# Nanobody design against a Bradyrhizobium DUF6894 domain-containing protein

Target sequence: MPRFYFDLRDGDKLAVDEEGLELPDIGAVQAEAAISLADMARDAVHSTPLVRNGHRMAIEVRDDAGPVMQVRFSFEVETRKH

Starting nanobody, numbered sequentially along the chain: EVQLQASGGGFVQPGGSLRLSCAASGSTFNVLTIGWFRQAPGKEREFVSAIYIRGSDYSYYADSVKGRFTISRDNSKNTVYLQMNSLRAEDTATYYCAPRGRGPYGREYSYWGQGTQVTVSS

Backbone model:
């Protein structure tokens, strides 16, 4: 099974994945990254005002040959005036 | 296939400390993130802390525990700890560890286990 590495980017911080996961295909890779980001975003909202307008997170996936995909999350709020 | 087991709870006085452990069956975790959660009687389960366990030191905390609790992973990479310092009565709860994300076995992580009781009282 191919091995993929899931680096976490939060603003300027990068948490490098040195272990990797063996996953069967690109669909599984995308699902893993997307669900992990959704969980982290939900945890951040529960920590009150940690999630600010313009907050960006991403999982940058690589394999032995290099970059494979990025999955990005951004939180945007638009306040309407009358 | 993989079940997370939380342990290390107990009775402690306010201001005291405890260290909780979270271990996977087998030797290593197959998920991106491990989180700690807690639930007091009559309350909803709430987020405490999480660690991105893919090598680098990325962790985050609920505001109510920031500065008092520290999440970490051991050198053998098969256990996650929650160091709880300056404990208060409001920290009394059953503490659970759970995976965040799916991994190749994601659906097999779908339960919380029994947790470990932490009681902070005079």
């Amino acid at each position: 099974m191919p091995r993929f590495y899931f680096d976490l980017r939060d603003g300027d911080k990068l948490a490098v994945d040195e272990e990797g996961l063996e996953l069967p295909d690109i669909g599984a890779v995308q699902a893993e990254a997307a669900i992990s980001l959704a969980d982290m975003a939900r945890d951040a909202v529960h920590s009150t005002p940690l999630v600010r307008n313009g907050h960006r997170m991403a999982i940058e996936v690589r394999d032995d040959a290099g970059p494979v995909m990025q999955v990005r999350f951004s939180f945007e709020v638009e306040t309407r005036k009358h | 296939e993989v079940q997370l087991q939380a342990s290390g709870g107990g009775f402690v006085q306010p201001g005291g400390s405890l260290r909780l452990s979270c271990a996977a069956s087998g030797s290593t975790f197959n998920v991106l993130t491990i989180g700690w959660f807690r639930q007091a009687p009559g309350k909803e389960r709430e987020f405490v802390s999480a660690i991105y366990i893919r090598g680098s030191d990325y962790s985050y905390y609920a505001d109510s525990v920031k500065g008092r609790f520290t999440i970490s992973r051991d050198n053998s990479k098969n256990t996650v700890y929650l160091q709880m310092n300056s404990l208060r009565a409001e920290d009394t709860a059953t503490y659970y560890c759970a995976p965040r994300g799916r991994g190749p076995y994601g659906r097999e992580y779908s339960y919380w286990g029994q947790g470990t009781q932490v009681t902070v009282s005079s």

All structures and binding effects here are predictions from computer-generated interfaces, not measurements.

## 1. S56N, R100W, R102K

With S56N, R100W and R102K, the nanobody ranks far lower than the starting baseline. In CDR3, R100 forms salt bridges with target D39 and D43, which tryptophan cannot replace, and R102 rests on target I35. The mutant has no reliable pose, so the lost charge is only a suspect.

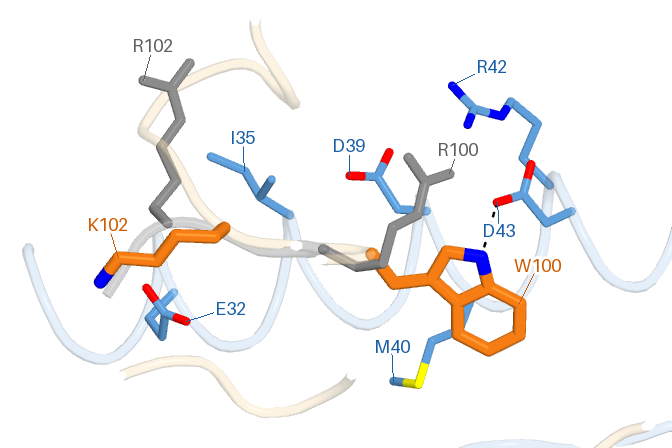
R100W and R102K near target I35, D39 and D43, with old side chains gray, new ones orange and target residues blue. Dashes in these pictures mark polar contacts in a single prediction; the discussion ignores those that don't recur across predictions.

## 2. L32Y, S56T

L32Y with S56T scores far below the baseline. CDR1's L32 lies against target F6 and E32, while S56 only grazes target V16. Tyrosine may be too bulky here, but the model finds no dependable placement to confirm it.

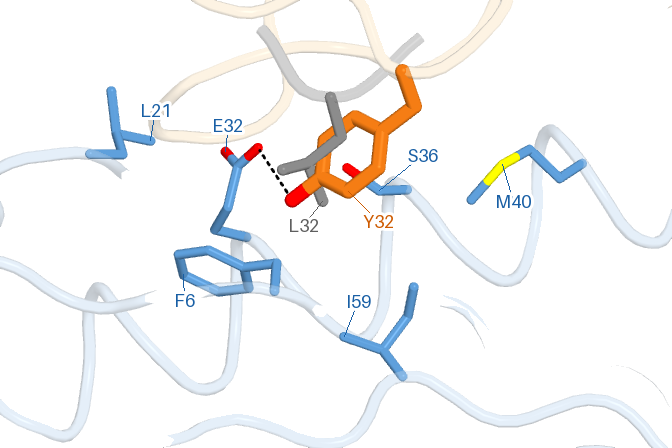
L32Y beside target F6 and E32.

## 3. T33S, G103F

The modelled interface deteriorates with T33S and G103F. Binder position 33 stays marginal to target M40. Phenylalanine loses G103's backbone hydrogen bond to target E32 and finds no lasting partner, and framework Y60 loses its bond to target D43. Packing gained elsewhere apparently does not compensate.

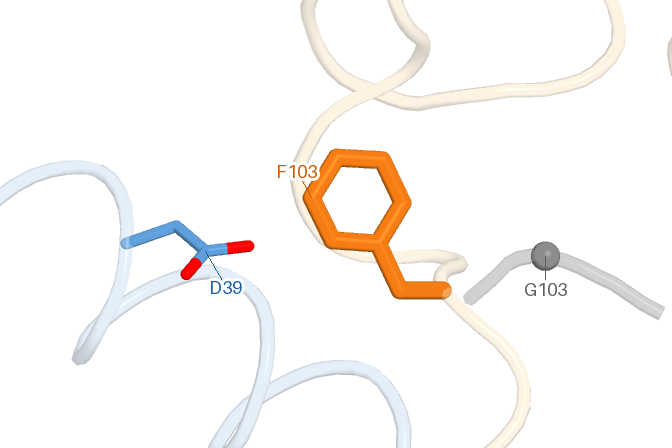
G103F near target D39, with the old binder overlaid on the new pose.

## 4. N30S, R100N, G103M

A mutant carrying N30S, R100N and G103M is predicted to bind more weakly. Binder S30 gains packing with target L21, but neutral N100 loses the salt bridges to target D39 and D43, and M103 loses the backbone bond to target E32. These polar losses probably outweigh the gain.

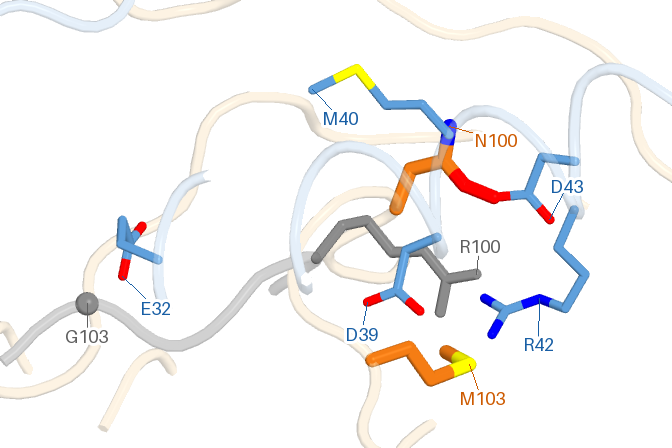
R100N and G103M near target E32, D39, R42 and D43.

## 5. Y52Q

Y52Q alone ranks far lower. In CDR2, Y52 hydrogen-bonds to the backbone of target F6 and lies against target L8 and M40. With glutamine the pose becomes uncertain, suggesting that this hydrophobic patch needs the ring's broad surface.

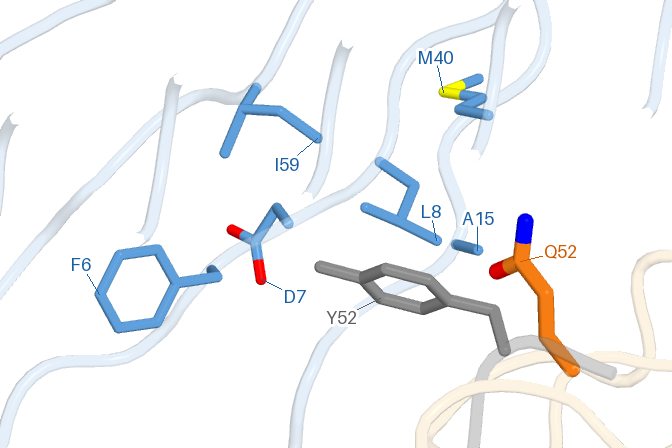
Y52Q among target F6, L8 and M40.

## 6. L32G, G101F, R102S

Combining L32G, G101F and R102S makes the modelled interface deteriorate sharply. The mutations remove side chains touching target F6, E32 and I35, and add bulk where the binder's backbone bonds to target D39. No trustworthy pose emerges to separate the effects.

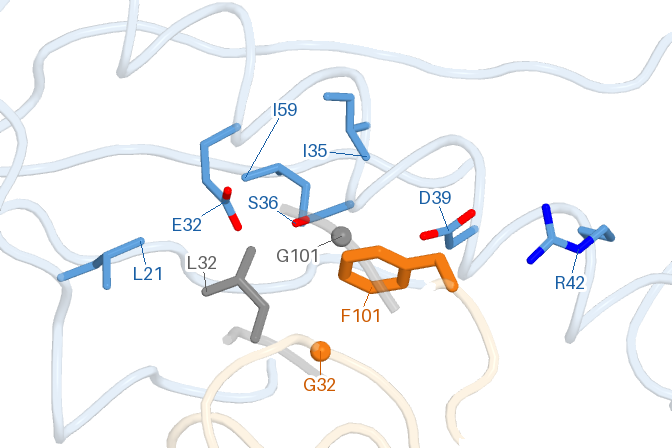
L32G and G101F near target E32, I35 and D39.

## 7. L32K, T33D, I53T

With L32K, T33D and I53T, the modelled interface improves, and this mutant becomes the baseline. Binder K32 trades leucine's packing for a salt bridge with target E19, in an acidic loop that suits a positive charge. Neither D33 nor T53 holds a persistent contact.

The pose also moves. Binder N30 gains a hydrogen bond to target E19, and F47 and A50 settle against target H46 and D43, respectively. Binder Y52 leaves the target's F6 backbone to bond with D43 and the backbone of D39 and M40, while R54 takes over at F6. No single mutation can be credited.

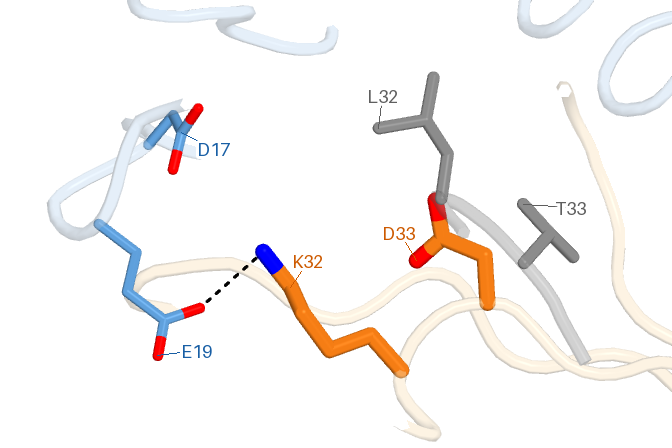
L32K and T33D near target D17 and E19, with the old binder overlaid on the new pose.

## 8. Y52T, R107E

Y52T plus R107E is predicted to bind much more weakly than the new baseline, and cannot be placed with confidence. Threonine is probably too short to span target L8, M40 and D43 as Y52 does. Glutamate puts a negative charge where R107 pairs with target D39.

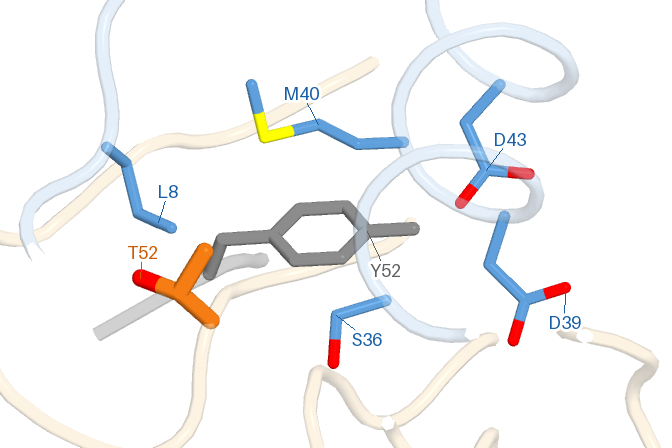
Y52T near target L8, M40 and D43, with the mutant overlaid on the baseline pose.

## 9. R54K, R100H

R54K and R100H together score far below the baseline. Binder R54 bonds to the target's F6 backbone and runs along L8 and A15 to D17. Lysine keeps the charge without the flat guanidinium group, and mostly neutral histidine is a poor substitute for R100's salt bridges. Either could explain the unresolved pose.

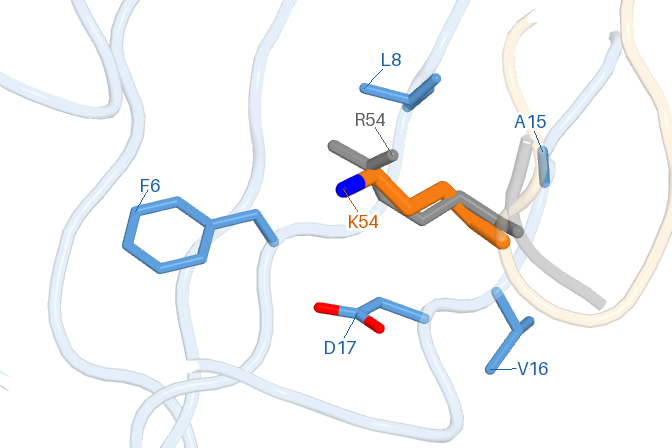
R54K beside target F6, L8, A15, V16 and D17.

## 10. G55R, R100H, G101Y

The combination G55R, R100H and G101Y ranks much lower. In a shifted pose, binder R55 reaches target F6, S36 and M40, H100 hydrogen-bonds to target D43, and Y101 to target E32. These contacts replace R100's salt bridges and the glycines' backbone bonds to target V16 and D39, apparently a poor exchange.

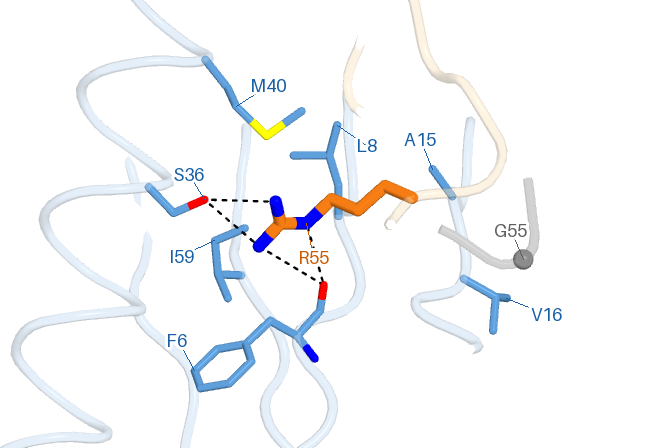
G55R near target F6, V16, S36 and M40, with the old binder overlaid on the new pose.

## 11. G55F, R102I, R107Y

G55F, R102I and R107Y cause the modelled interface to deteriorate markedly. Binder F55 nestles against target F6, L8, M40 and I59, but the backbone bond to target V16 goes, and Y52 and R54 both lose target L8. I102 keeps contact with target I35, while Y107 loses the salt bridge to target D39. The new ring may displace better-suited neighbours.

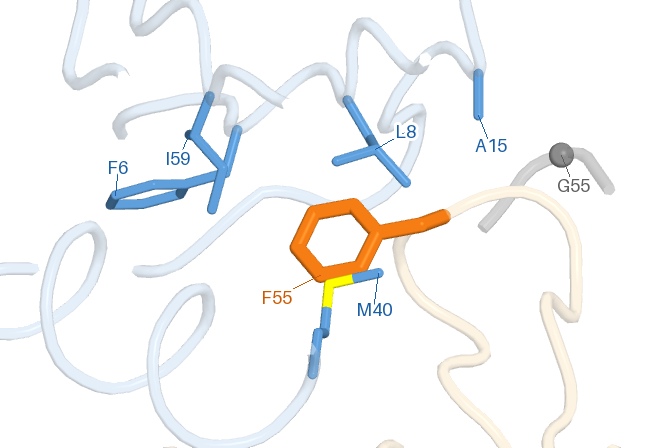
G55F among target F6, L8, M40 and I59, with the old binder overlaid on the new pose.

## 12. S56G

On its own, S56G scores far below the baseline. Binder S56 only brushes target L14 and A15, yet the pose shifts without it: binder N30 loses target E19, A50 loses D43 and Y52 loses L8. Serine may help hold CDR2 in shape, which flexible glycine would do less well.

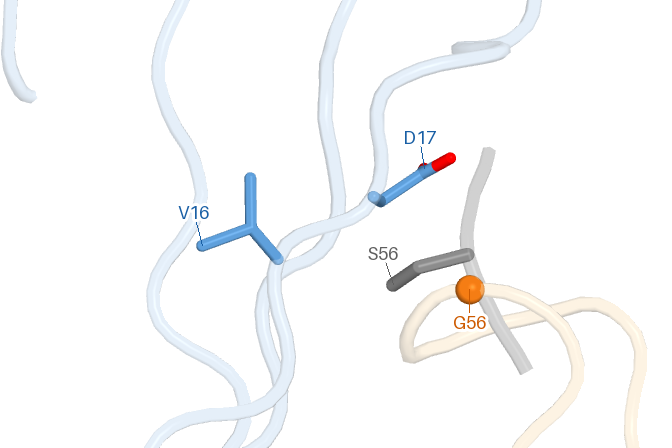
S56G near target V16 and D17, with the old binder overlaid on the new pose.

## 13. G101N

The single mutation G101N is predicted to bind far more weakly. Asparagine loses glycine's backbone bond to target D39 and merely skims the helix, while neighbouring R102 loses target E32 and I35. CDR3 seems to need glycine here to approach closely.

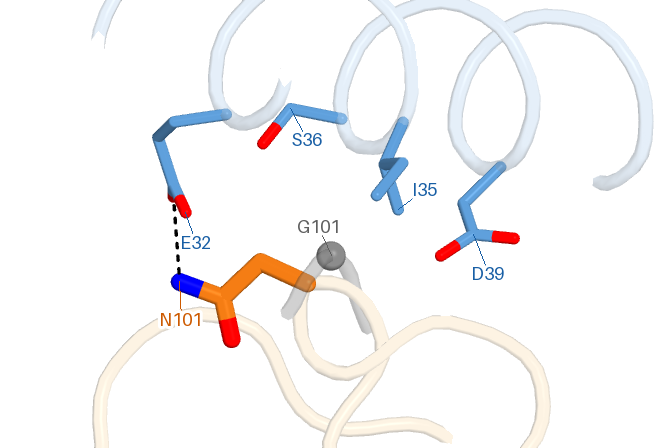
G101N beside target E32, I35, S36 and D39.

## 14. R54I, G55S, Y58D

Together, R54I, G55S and Y58D rank far lower and yield no credible pose. All the replaced CDR2 residues hydrogen-bond to target backbone. Isoleucine's side chain cannot bond to target F6, and aspartate swaps a ring lying on target L8 and A15 for a charge that target D10 may repel.

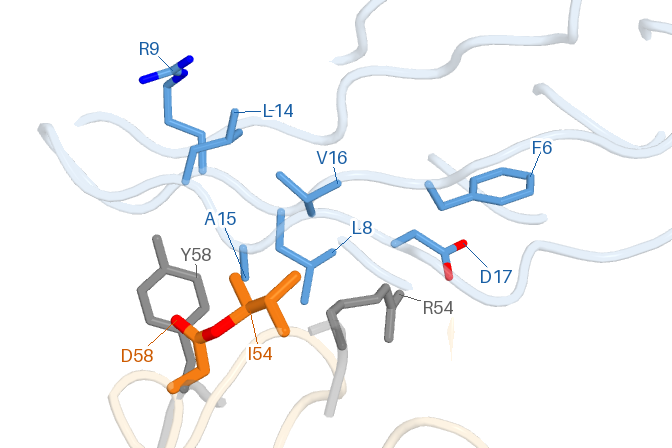
R54I and Y58D near target F6, L8 and A15, with the mutant overlaid on the baseline pose.

## 15. S56I, R107N

S56I with R107N scores below the baseline. Neither new side chain keeps a target contact, so R107's grip on target I35 and D39 disappears, and binder R102 also loses target E32. The cost could come from either loop.

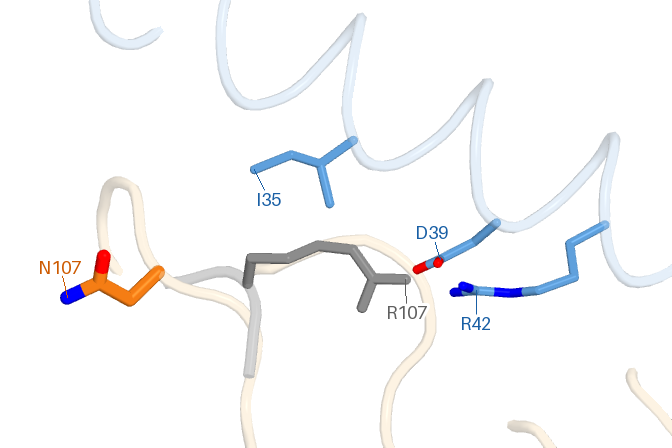
R107N near target I35, D39 and R42.

## 16. D57Y, R107Y

D57Y with R107Y is predicted to bind more tightly and becomes the baseline. The contacts do not explain this: neither tyrosine engages the target consistently, and R107's salt bridge to target D39 is gone. That bridge therefore looks dispensable, which points to the other mutations in mutant 11.

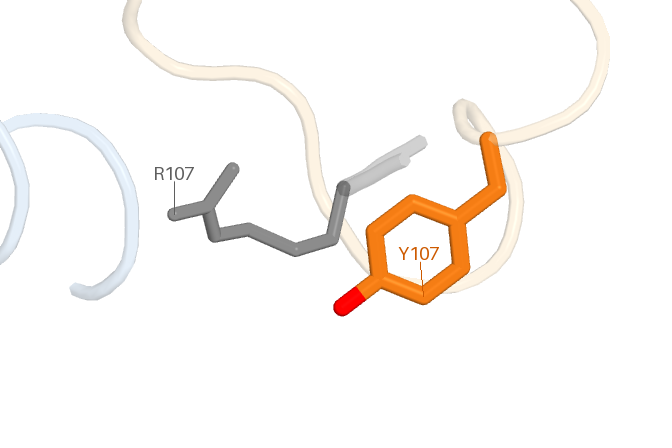
R107Y, with the old binder overlaid on the new pose and no target residue close enough to draw.

## 17. D33A, T53I

The modelled interface deteriorates severely with D33A and T53I, leaving the pose in doubt. Neither baseline residue has a stable target contact, so contacts offer no explanation. These positions may instead support the shapes of CDR1 and CDR2.

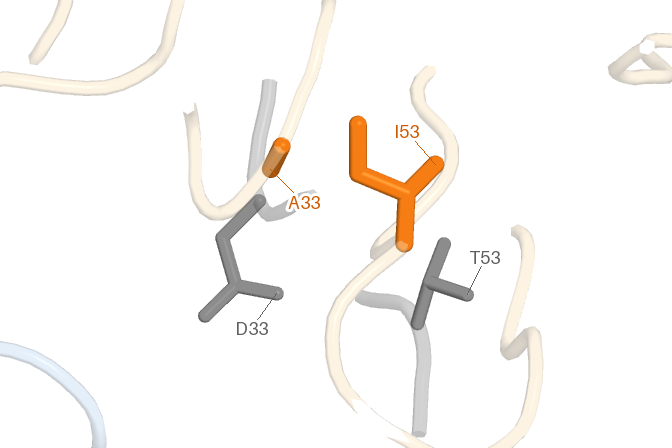
D33A and T53I, with no target residue close enough to draw.

## 18. G101Y, P104R

A mutant with G101Y and P104R ranks far lower. It loses G101's backbone bond to target D39 and P104's packing with target I35, and neither replacement finds a partner. The pose shifts, and binder K32 loses a salt bridge with target D17. This again fits a need for glycine at 101, though proline's rigidity may matter too.

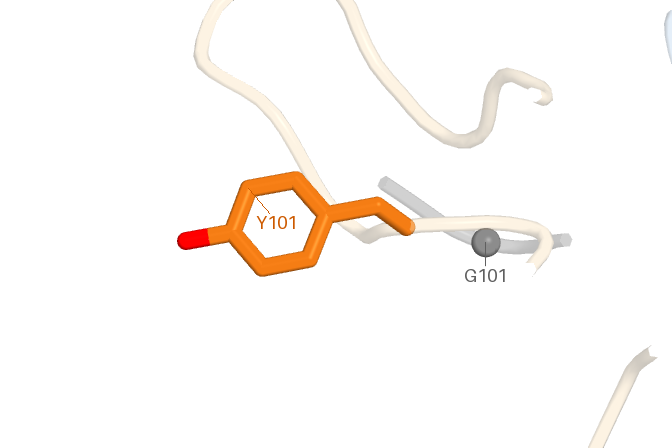
G101Y, with the old binder overlaid on the new pose and no target residue close enough to draw.

## 19. Y58F

Y58F scores above the baseline and is carried forward. Removing the hydroxyl costs hydrogen bonds to the backbone of target D10 and K13. The ring stays against target L8, R9, D10 and A15 and adds packing with K13 and M40, suggesting that this site values nonpolar fit over those bonds.

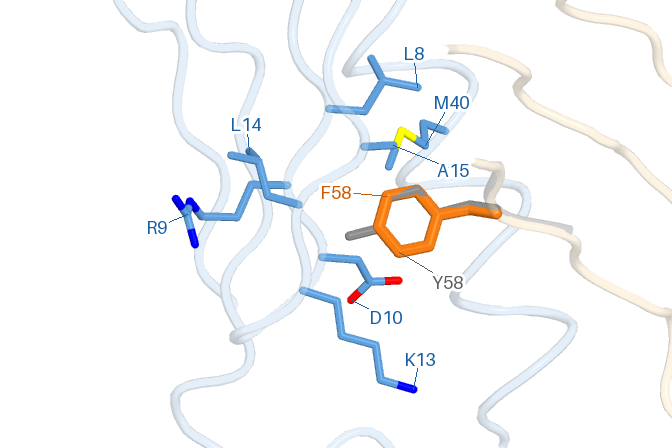
Y58F among target L8, R9, D10, K13, A15 and M40.

## What the predictions favor

Mutant 19 is the best design, carrying L32K, T33D, I53T, D57Y, Y58F and R107Y. It ranks far higher than the start, with a confidently modelled interface.

Final sequence: EVQLQASGGGFVQPGGSLRLSCAASGSTFNVKDIGWFRQAPGKEREFVSAIYTRGSYFSYYADSVKGRFTISRDNSKNTVYLQMNSLRAEDTATYYCAPRGRGPYGYEYSYWGQGTQVTVSS

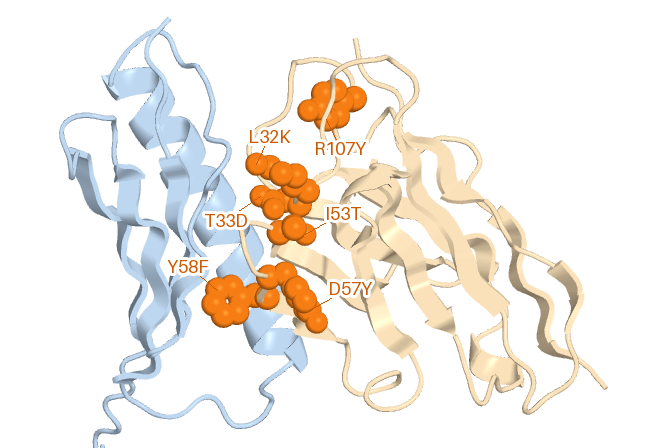
The final complex, with the target pale blue, the binder pale orange and side chains that differ from the start as orange spheres.

The predictions favor aromatic rings over target L8 and M40: tyrosine at binder 52, which also hydrogen-bonds to the helix, and phenylalanine at 58. Binder R54 lies along the neighbouring strands, and framework F47 and Y60 extend the contact along the helix.

The target's acidic patches suit positive partners, with binder R100 at D39 and D43, and K32 at E19, supported by N30. Glycine is favored at binder 55 and 101, where the backbone bonds to target V16 and D39.

The predictions argue against adding side chains at those glycines, shrinking Y52 or removing R100's charge, although R100 and G55 are only ever changed alongside other residues. They also discourage treating little contact as freedom to mutate: changing S56, or D33 and T53 together, carries a large predicted cost.